# Side-chain choices in a nanobody against a DUF2993 protein

Target, a DUF2993 domain-containing protein from Cyanophyceae: MSSTSPEMAEALVASSPVAERGLIPRVLRPALQWWLSSQLEQATGLEIEIQGGDRQLLRGYLPHVRIAAATASYRGIQLRQAAVQAEQIQINLGQVLRGQPLKLLAPVPLRGELVLSQADLNASLRAPLLQSGLRELLKLLHQRGLGKPGVDLQEWQLLHTQGELGTGCLKLRFSMVNAQGEQGDWHLMTHVRLQDERTLCLEKVHWQGEREIHPTVTIDLGDGVAIQELRLEAAALRVQGMVCIYP

Starting binder, a nanobody (VHH): QVQLQESGGGLVQAGGSLRLSCTTSGFFSFFNTISWFRQAPGEEREFVGAINVLLGSTDYADSVKGRFTISRDNAKNTFYLQMNSLKTEDTAVYYCAKGDIGKDPSDPKNMKYWGQGTQVTVSS

Predicted structure:
């Protein structure tokens, strides 16, 4: 079972000036690539950078890993110009060398960035995960008195959603059907900004055809995330942030 | 407001199977964990397993590893605990809970929201 692992471990310990950057990342790269292939539906332009000195790596410590993709798909979410980097990573190196899956041994802060084009957004909005989140958004707005006027939300079901990005703003078209089979398009407009790294604000929320503009709605993203930049542009959404992953 | 509701509990014979559901409501975030805990009478809550919503990875207590499986139905915003090869010591009230992905999901102090619980009884 482990006859290959001792030979691999010996190769990792053998060092030369050139090998300080190359040998350990080359051993770990296939494990990371295999893991990424299990997580991503597709990726183009995949780049993986693993850095670490021999002493650190023998202790299972990776000071820096960067993963970047020109495009990637994750659970129906379409992304471009995506990059994630992590530092101070502790892994189960000995078990990986014996053929066991790669595991994190301590919490890992991840810094990430990504872009969604207008087309990426709309393809992503077809994903069941985002459809469920959009249904919850509609419920949240309703609970705060910001739902579509004159509508019993329990009578209507969301079929699909389309989005339009503008500078600092988002327009959502909800395609809805009621129990009688009547269909409707509900258009919501809002400005989107960060109040702080953990709090998203929806400002100037209003439904097309309605003159009232509702107060600011805040959304708590949780303690495990810090969004450092959120920028809505015409035809693009750009995000930079950090998340801490507990193994 | 975030709400969690368990369902699917009941009486089952030892060696049998049962599937619990945890339906979440309120604003959805990818930056959460969903954990299952259980509590037998007179005992403290015990970690059963968890799913990282962002990564999809799962983790289980040693006592249930290989027998229990956590999964998600993305379309219904519902999480499942599939319990196979049930033993009498699995008898407990089972709870689902929601916490942040940056915190230890096996520590009940890290859970922000709890369901009301569902009874599972395993008879010999």
């Amino acid at each position: 079972m482990s006859s290959t692992s001792p030979e691999m471990a010996e190769a990792l310990v053998a060092s030369s000036p050139v090998a300080e950057r190359g040998l350990i990342p080359r051993v770990l790269r296939p494990a990371l690539q295999w893991w990424l292939s299990s997580q991503l539906e597709q990726a183009t332009g995949l780049e993986i950078e693993i850095q670490g000195g021999d002493r650190q790596l023998l202790r299972g410590y990776l000071p820096h890993v960067r993963i970047a993709a020109a495009t990637a798909s994750y659970r129906g979410i379409q992304l471009r110009q995506a990059a994630v980097q992590a530092e101070q990573i502790q892994i189960n190196l000995g078990q990986v060398l014996r053929g066991q899956p790669l595991k994190l041994l301590a919490p890992v802060p991840l810094r990430g960035e990504l872009v969604l084009s207008q087309a990426d957004l709309n393809a992503s909005l077809r994903a069941p995960l985002l459809q469920s989140g959009l249904r919850e958004l509609l419920k949240l707005l309703h609970q705060r008195g910001l739902g579509k006027p004159g509508v019993d939300l329990q009578e209507w079901q969301l079929l699909h959603t389309q989005g339009e990005l503008g500078t600092g703003c988002l327009k959502l078209r909800f395609s809805m059907v009621n129990a009688q089979g009547e269909q409707g398009d509900w258009h919501l407009m809002t400005h989107v900004r960060l109040q702080d790294e953990r709090t998203l604000c929806l400002e100037k929320v209003h439904w097309q055809g309605e003159r009232e503009i509702h107060p600011t709605v805040t959304i708590d993203l949780g303690d495990g995330v810090a969004i450092q930049e959120l920028r809505l542009e015409a035809a693009a959404l750009r995000v930079q942030g950090m998340v801490c992953i507990y193994p | 407001q975030v709400q969690l509701q368990e369902s699917g509990g009941g009486l089952v014979q030892a060696g049998g199977s049962l599937r619990l559901s945890c339906t979440t409501s309120g604003f959805f975030s990818f930056f959460n964990t969903i954990s299952w805990f259980r509590q037998a009478p007179g005992e403290e809550r015990e970690f059963v397993g968890a799913i990282n919503v962002l990564l999809g990875s799962t983790d289980y207590a040693d006592s249930v590893k290989g027998r229990f499986t956590i999964s998600r139905d993305n379309a219904k915003n519902t999480f499942y605990l599939q319990m196979n090869s049930l033993k009498t010591e699995d008898t407990a009230v089972y709870y689902c809970a929601k916490g942040d992905i940056g915190k230890d999901p096996s520590d009940p102090k890290n859970m922000k929201y709890w369901g009301q619980g569902t009874q599972v009884t395993v008879s010999s």

The target site combined helices, strands and loops, with hydrophobic residues such as Leu129, Val225, Val243 and Ile245 alongside the charged Arg75, Glu136 and Asp223. The binder's CDR1 laid phenylalanines on the nonpolar surface, CDR2 met target Tyr74 and Arg75, and CDR3 paired with the backbone of target Cys244 and Tyr246. Numbering is sequential along each chain and follows no antibody scheme.

All structures and outcomes here are model predictions, untested by experiment.

## 1. Leu54 to His

Were the binder to take on Leu54 to His, the predicted result would be a large loss of binding. In CDR2, Leu54 had made a backbone hydrogen bond to target Tyr74. The variant could not be placed reliably. Since histidine has the same backbone, its polarity or ring shape may have been the difficulty.

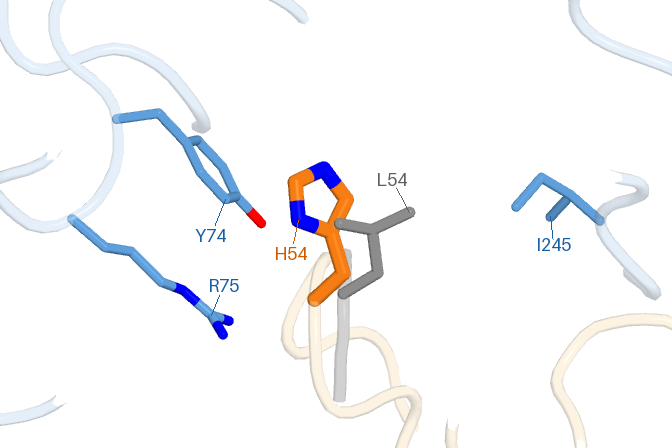
Leu54 to His overlaid on the earlier pose, with the old side chain gray, the new one orange, and target Tyr74, Arg75 and Ile245 blue. Here and below, any dashes link polar atoms that lie close in one sampled model; the text goes by what most predictions agree on, which may be fewer bonds.

## 2. Leu55 to Tyr and Asp104 to Ile

Once Leu55 to Tyr and Asp104 to Ile were introduced, the modelled interaction weakened sharply. Leu55 in CDR2 had rested on target Ile245, while Asp104 in CDR3 had packed against and hydrogen-bonded to target Tyr246. No dependable pose emerged, and this variant could not separate the two effects.

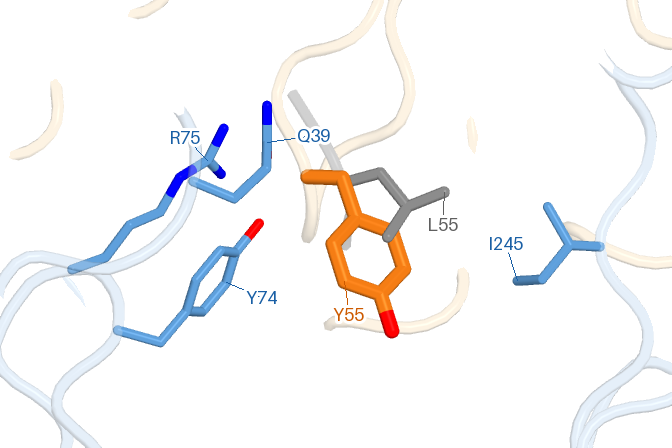
Leu55 to Tyr on the earlier pose, near target Gln39, Tyr74, Arg75 and Ile245.

## 3. Phe28 to Ser and Leu55 to Trp

For the binder carrying Phe28 to Ser and Leu55 to Trp, predicted association was strongly disfavored relative to the running best. CDR1 lost the ring that had covered target Gly133, and the complex became uncertain. Both aromatic replacements of Leu55 had now fared badly, perhaps for lack of room beside target Ile245, but neither was tested alone.

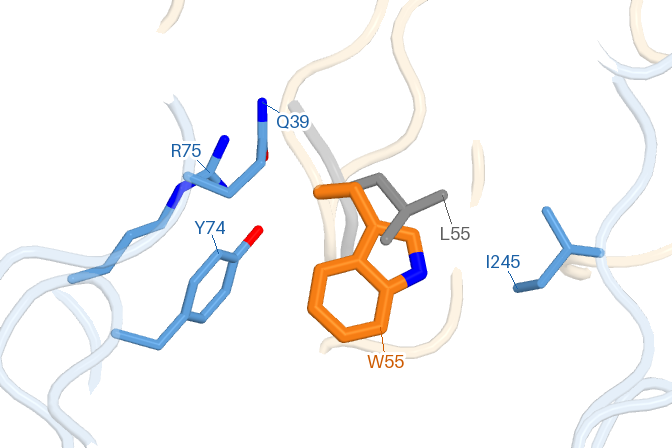
Leu55 to Trp on the earlier pose, near target Gln39, Tyr74, Arg75 and Ile245.

## 4. Gly102 to Tyr

In the computational screen, Gly102 to Tyr was predicted to weaken binding greatly. This CDR3 glycine had shared a backbone-to-backbone hydrogen bond with target Cys244. The variant had no clear binding mode. Glycine permits close approach and unusual backbone angles, either of which this pairing may have required.

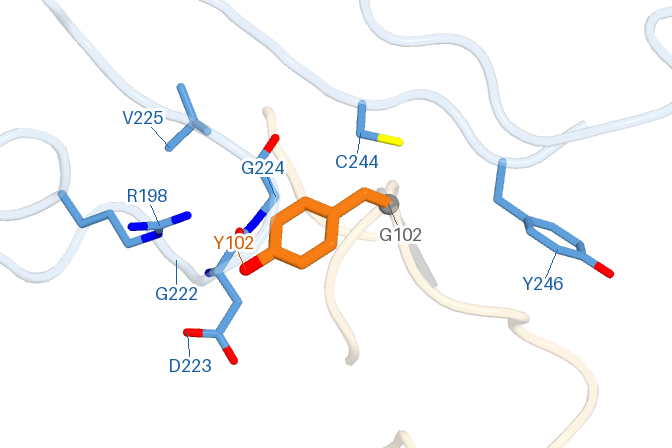
Gly102 to Tyr on the earlier pose, near target Asp223, Cys244 and Tyr246.

## 5. Phe31 to Tyr

Were Phe31 changed to Tyr, a large loss of binding would be expected. Phe31 in CDR1 had sat against target Val225 and Val243. Tyrosine adds only a hydroxyl, yet no convincing complex remained. Burying a polar group against these valines was a plausible cost.

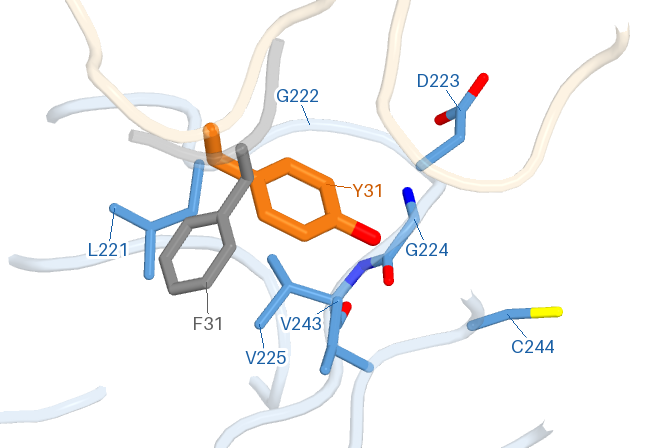
Phe31 to Tyr on the earlier pose, near target Leu221, Val225 and Val243.

## 6. Phe27 to Met and Phe28 to Leu

Once Phe27 to Met and Phe28 to Leu were introduced, the computed interaction weakened. In CDR1, Phe27 had contacted target Leu140 and Ile219, whereas methionine met Glu136, Leu137 and Leu140. Position 28 shifted from target Gly133 to Leu221.

Elsewhere, binder Phe31 lost target Val243, binder Asn74 lost target Pro128, and binder Lys112 lost its salt bridge to target Asp223. The new packing apparently did not repay these losses.

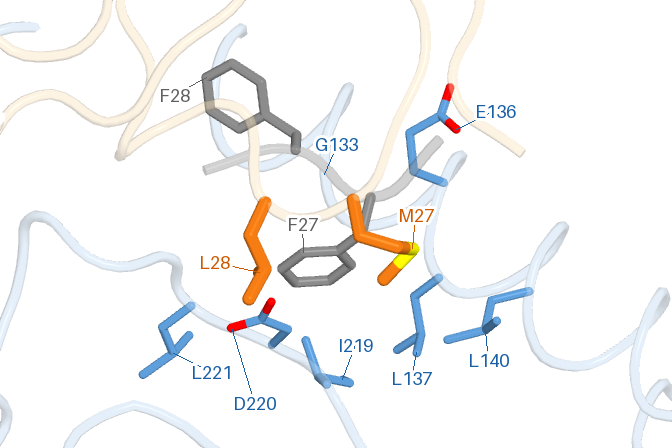
Phe27 to Met and Phe28 to Leu, with target Gly133, Glu136, Leu137, Leu140, Ile219 and Leu221.

## 7. Asp104 to Ile

For the binder carrying Asp104 to Ile alone, modelled association was heavily disfavored. Its placement was uncertain, but an isoleucine side chain cannot reproduce aspartate's hydrogen bond to target Tyr246, which may explain the loss. This mutation could also have accounted for variant 2, leaving the effect of binder Tyr55 unresolved.

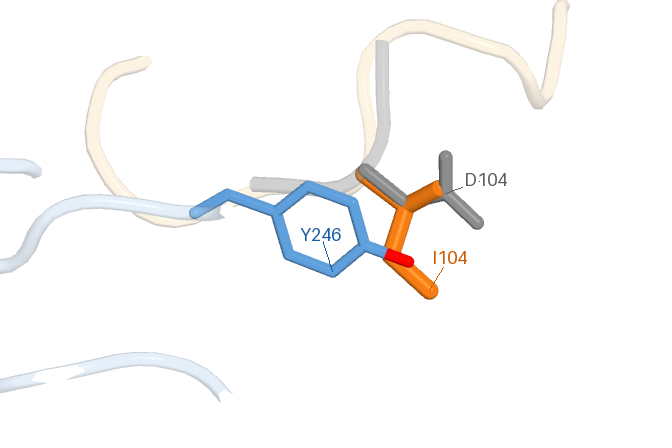
Asp104 to Ile on the earlier pose, beside target Tyr246.

## 8. Gly102 to Leu and Pro105 to Ile

Gly102 to Leu with Pro105 to Ile was predicted to weaken binding severely. The original CDR3 residues had engaged target Cys244 and Tyr246, respectively, and their replacements gave no trustworthy pose. Glycine and proline both shape loops, so either mutation might have distorted CDR3.

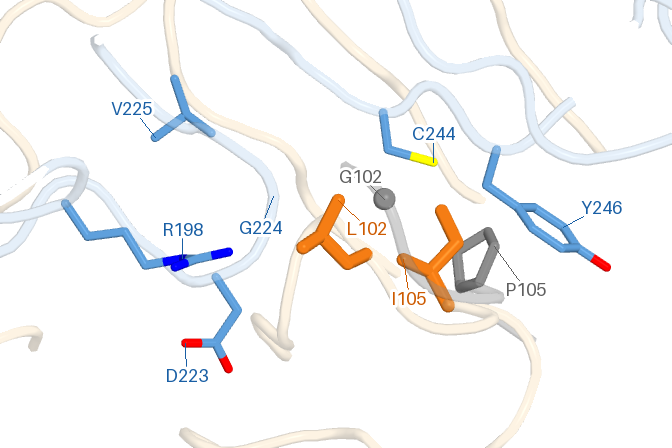
Gly102 to Leu and Pro105 to Ile on the earlier pose, near target Asp223, Cys244 and Tyr246.

## 9. Ser29 to Leu and Phe31 to Leu

Were the binder to take on Ser29 to Leu and Phe31 to Leu, the predicted result would be improved binding. This variant became the running best, and both CDR1 mutations were carried forward.

Ser29 had grazed target Leu221, while Leu29 found no consistent partner. Leu31 only brushed target Leu221 and Val225, where phenylalanine had packed against Val225 and Val243. Binder Phe27 gained packing with target Glu136, and binder Lys112 a salt bridge with target Asp220. However, binder Phe28, Phe30 and Asn74 lost contact with target Gly133, Leu130 and Pro128, respectively. These contacts did not readily explain the gain, and neither leucine could be credited alone.

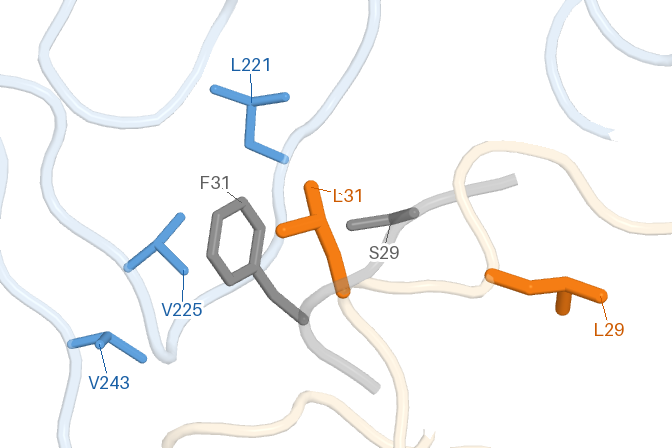
Ser29 to Leu and Phe31 to Leu, with target Leu221, Val225 and Val243.

## 10. Leu54 to Phe and Asp104 to Ile

Once Leu54 to Phe and Asp104 to Ile were introduced, the predicted interaction became far weaker. The binder sat differently: position 54 left target Tyr74 for Leu129 and Val225, and position 104 no longer held target Tyr246. Since Ile104 had already been damaging alone, the phenylalanine's share was unclear.

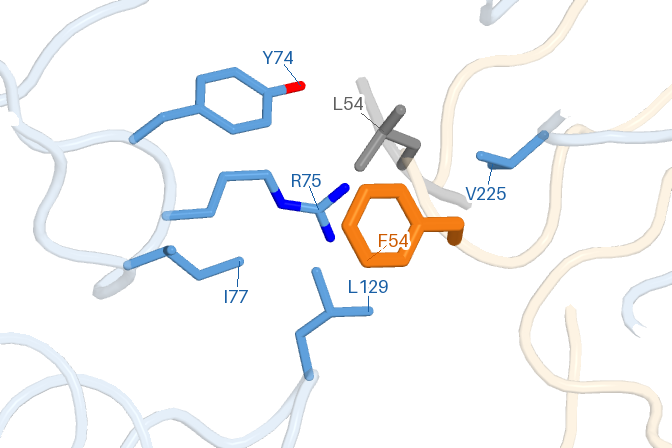
Leu54 to Phe, with target Tyr74, Leu129 and Val225.

## 11. Gly26 to Ile and Asp59 to Ala

For the binder carrying Gly26 to Ile and Asp59 to Ala, computed association was about on par with the running best. Position 26 in CDR1 skimmed target Glu136 before and after. Position 59 in CDR2, previously without a steady partner, just reached target Pro247, and binder Lys112 lost its salt bridge to target Asp220. Both mutated positions seemed peripheral, and neither mutation was kept.

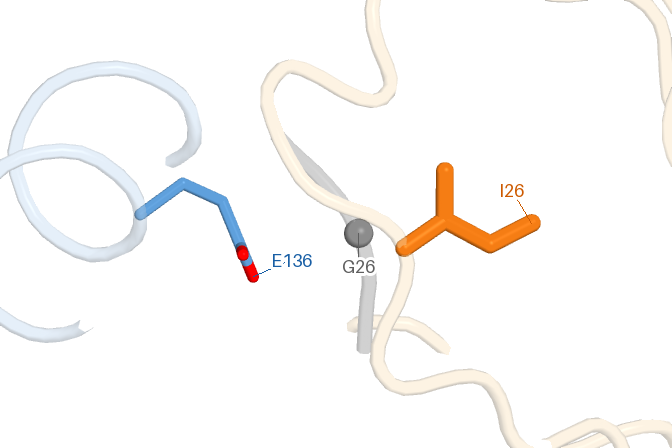
Gly26 to Ile, beside target Glu136.

## 12. Leu54 to Lys and Lys103 to Tyr

In the screen, Leu54 to Lys with Lys103 to Tyr was predicted to weaken binding greatly. Leu54 had packed against and hydrogen-bonded to target Tyr74, and Lys103 in CDR3 had lain against target Asp223. The new arrangement was unreliable. A positive charge added near target Arg75, or one removed near Asp223, could each have been unfavorable.

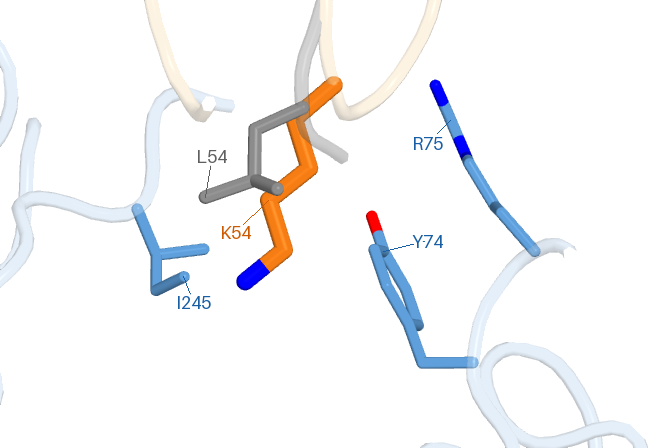
Leu54 to Lys, with target Tyr74, Arg75 and Ile245.

## 13. Val53 to Asp and Pro105 to Leu

Were the binder to adopt Val53 to Asp and Pro105 to Leu, a steep loss of binding would be expected. Val53 in CDR2 had made a backbone hydrogen bond to target Arg75, and Pro105 had leaned on target Tyr246. With two loops altered and no credible pose, this variant alone did not identify the cause.

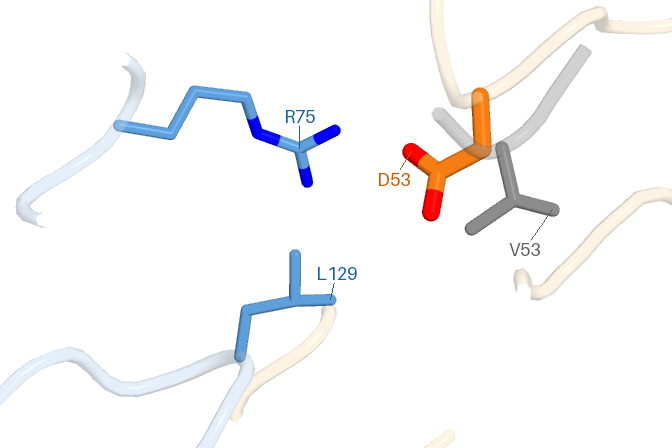
Val53 to Asp on the earlier pose, near target Arg75 and Leu129.

## 14. Asp59 to Ile

Once Asp59 to Ile was introduced, the modelled interaction persisted essentially unaltered. Like alanine, isoleucine added only a glancing contact with target Pro247, suggesting that size and charge mattered little here. The running best was retained.

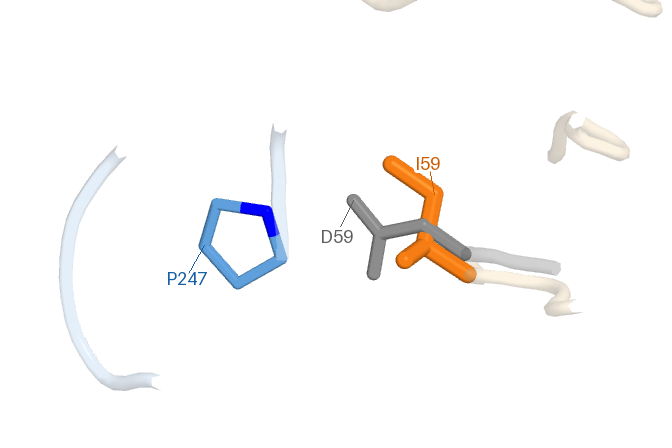
Asp59 to Ile, beside target Pro247.

## 15. Asn52 to Gly

For the binder carrying Asn52 to Gly, predicted association was strongly disfavored. Asn52 had only lightly touched target Ile245, too little to explain why the variant lacked a well-defined pose. The asparagine may have supported the shape of CDR2, which a flexible glycine could loosen.

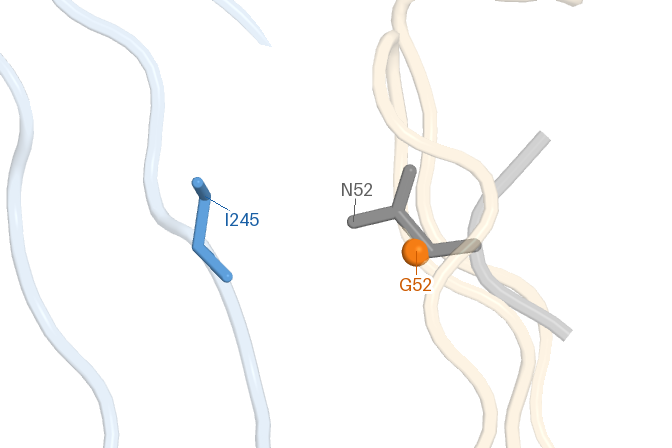
Asn52 to Gly, beside target Ile245.

## 16. Val53 to Asp

In the screen, Val53 to Asp alone was predicted to strengthen binding greatly, and it was kept. Asp53 preserved the backbone hydrogen bond to target Arg75 and added a salt bridge to it. That arginine also lay near binder Arg72, so the negative charge may have eased repulsion as well. Binder Gly26 gained a backbone hydrogen bond to target Glu136, and binder Phe30 gained packing against target Tyr74.

Variant 13 differed from this one only by Pro105 to Leu, which had evidently masked a favorable mutation.

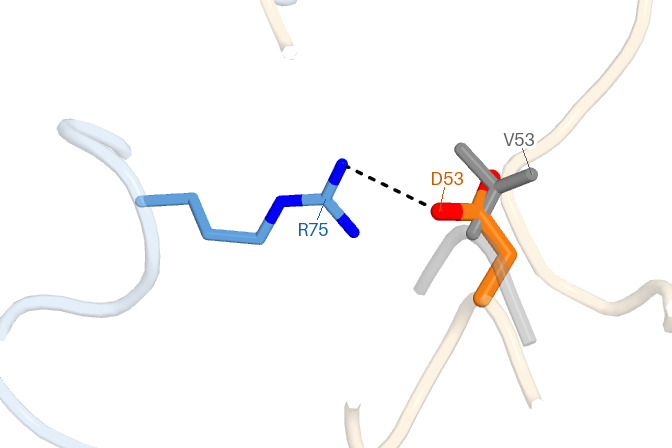
Val53 to Asp, beside target Arg75.

## What the predictions favor

The best design overall was variant 16, which carried Ser29 to Leu, Phe31 to Leu and Val53 to Asp. It was predicted to bind far better than the starting binder, with a confidently modelled interface.

Final sequence: QVQLQESGGGLVQAGGSLRLSCTTSGFFLFLNTISWFRQAPGEEREFVGAINDLLGSTDYADSVKGRFTISRDNAKNTFYLQMNSLKTEDTAVYYCAKGDIGKDPSDPKNMKYWGQGTQVTVSS

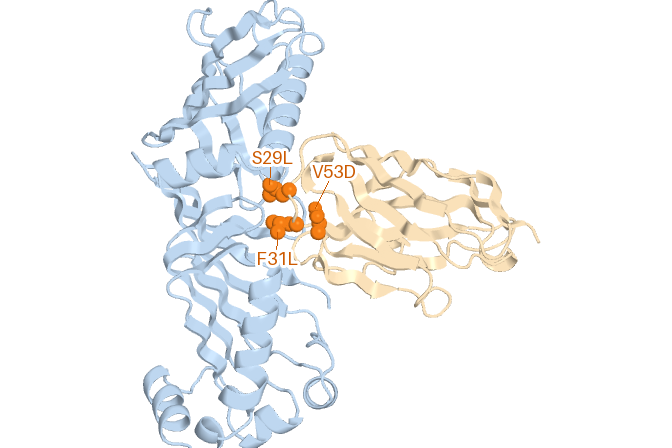
The whole final complex, with the target pale blue, the binder pale orange, and binder Leu29, Leu31 and Asp53 as orange spheres.

In CDR1, the predictions favor hydrophobic side chains. In the final model, Phe27 met target Ile219, Leu29 now reached target Leu221, Phe30 covered target Tyr74 and Leu129, and Leu31 packed against target Val225 and Val243.

In CDR2, they favor aspartate at 53 opposite target Arg75, with Asn52 retained. They also favor keeping Leu54, whose backbone bonded to target Tyr74, and Leu55, which lay against target Trp35 and Ile245. In CDR3, they favor preserving the backbone pairing of Ile101 and Gly102 with target Tyr246 and Cys244, along with Asp104 and Pro105 against that tyrosine.

The predictions argue against tyrosine at binder position 31, glycine at 52, histidine at 54, bulk at 102, isoleucine at 104 and leucine at 105. Aromatics at 55 and replacements of Phe27 and Phe28 are suspect, though seen only in paired mutations. Positions 26 and 59 tolerated the changes tried but offered no predicted gain.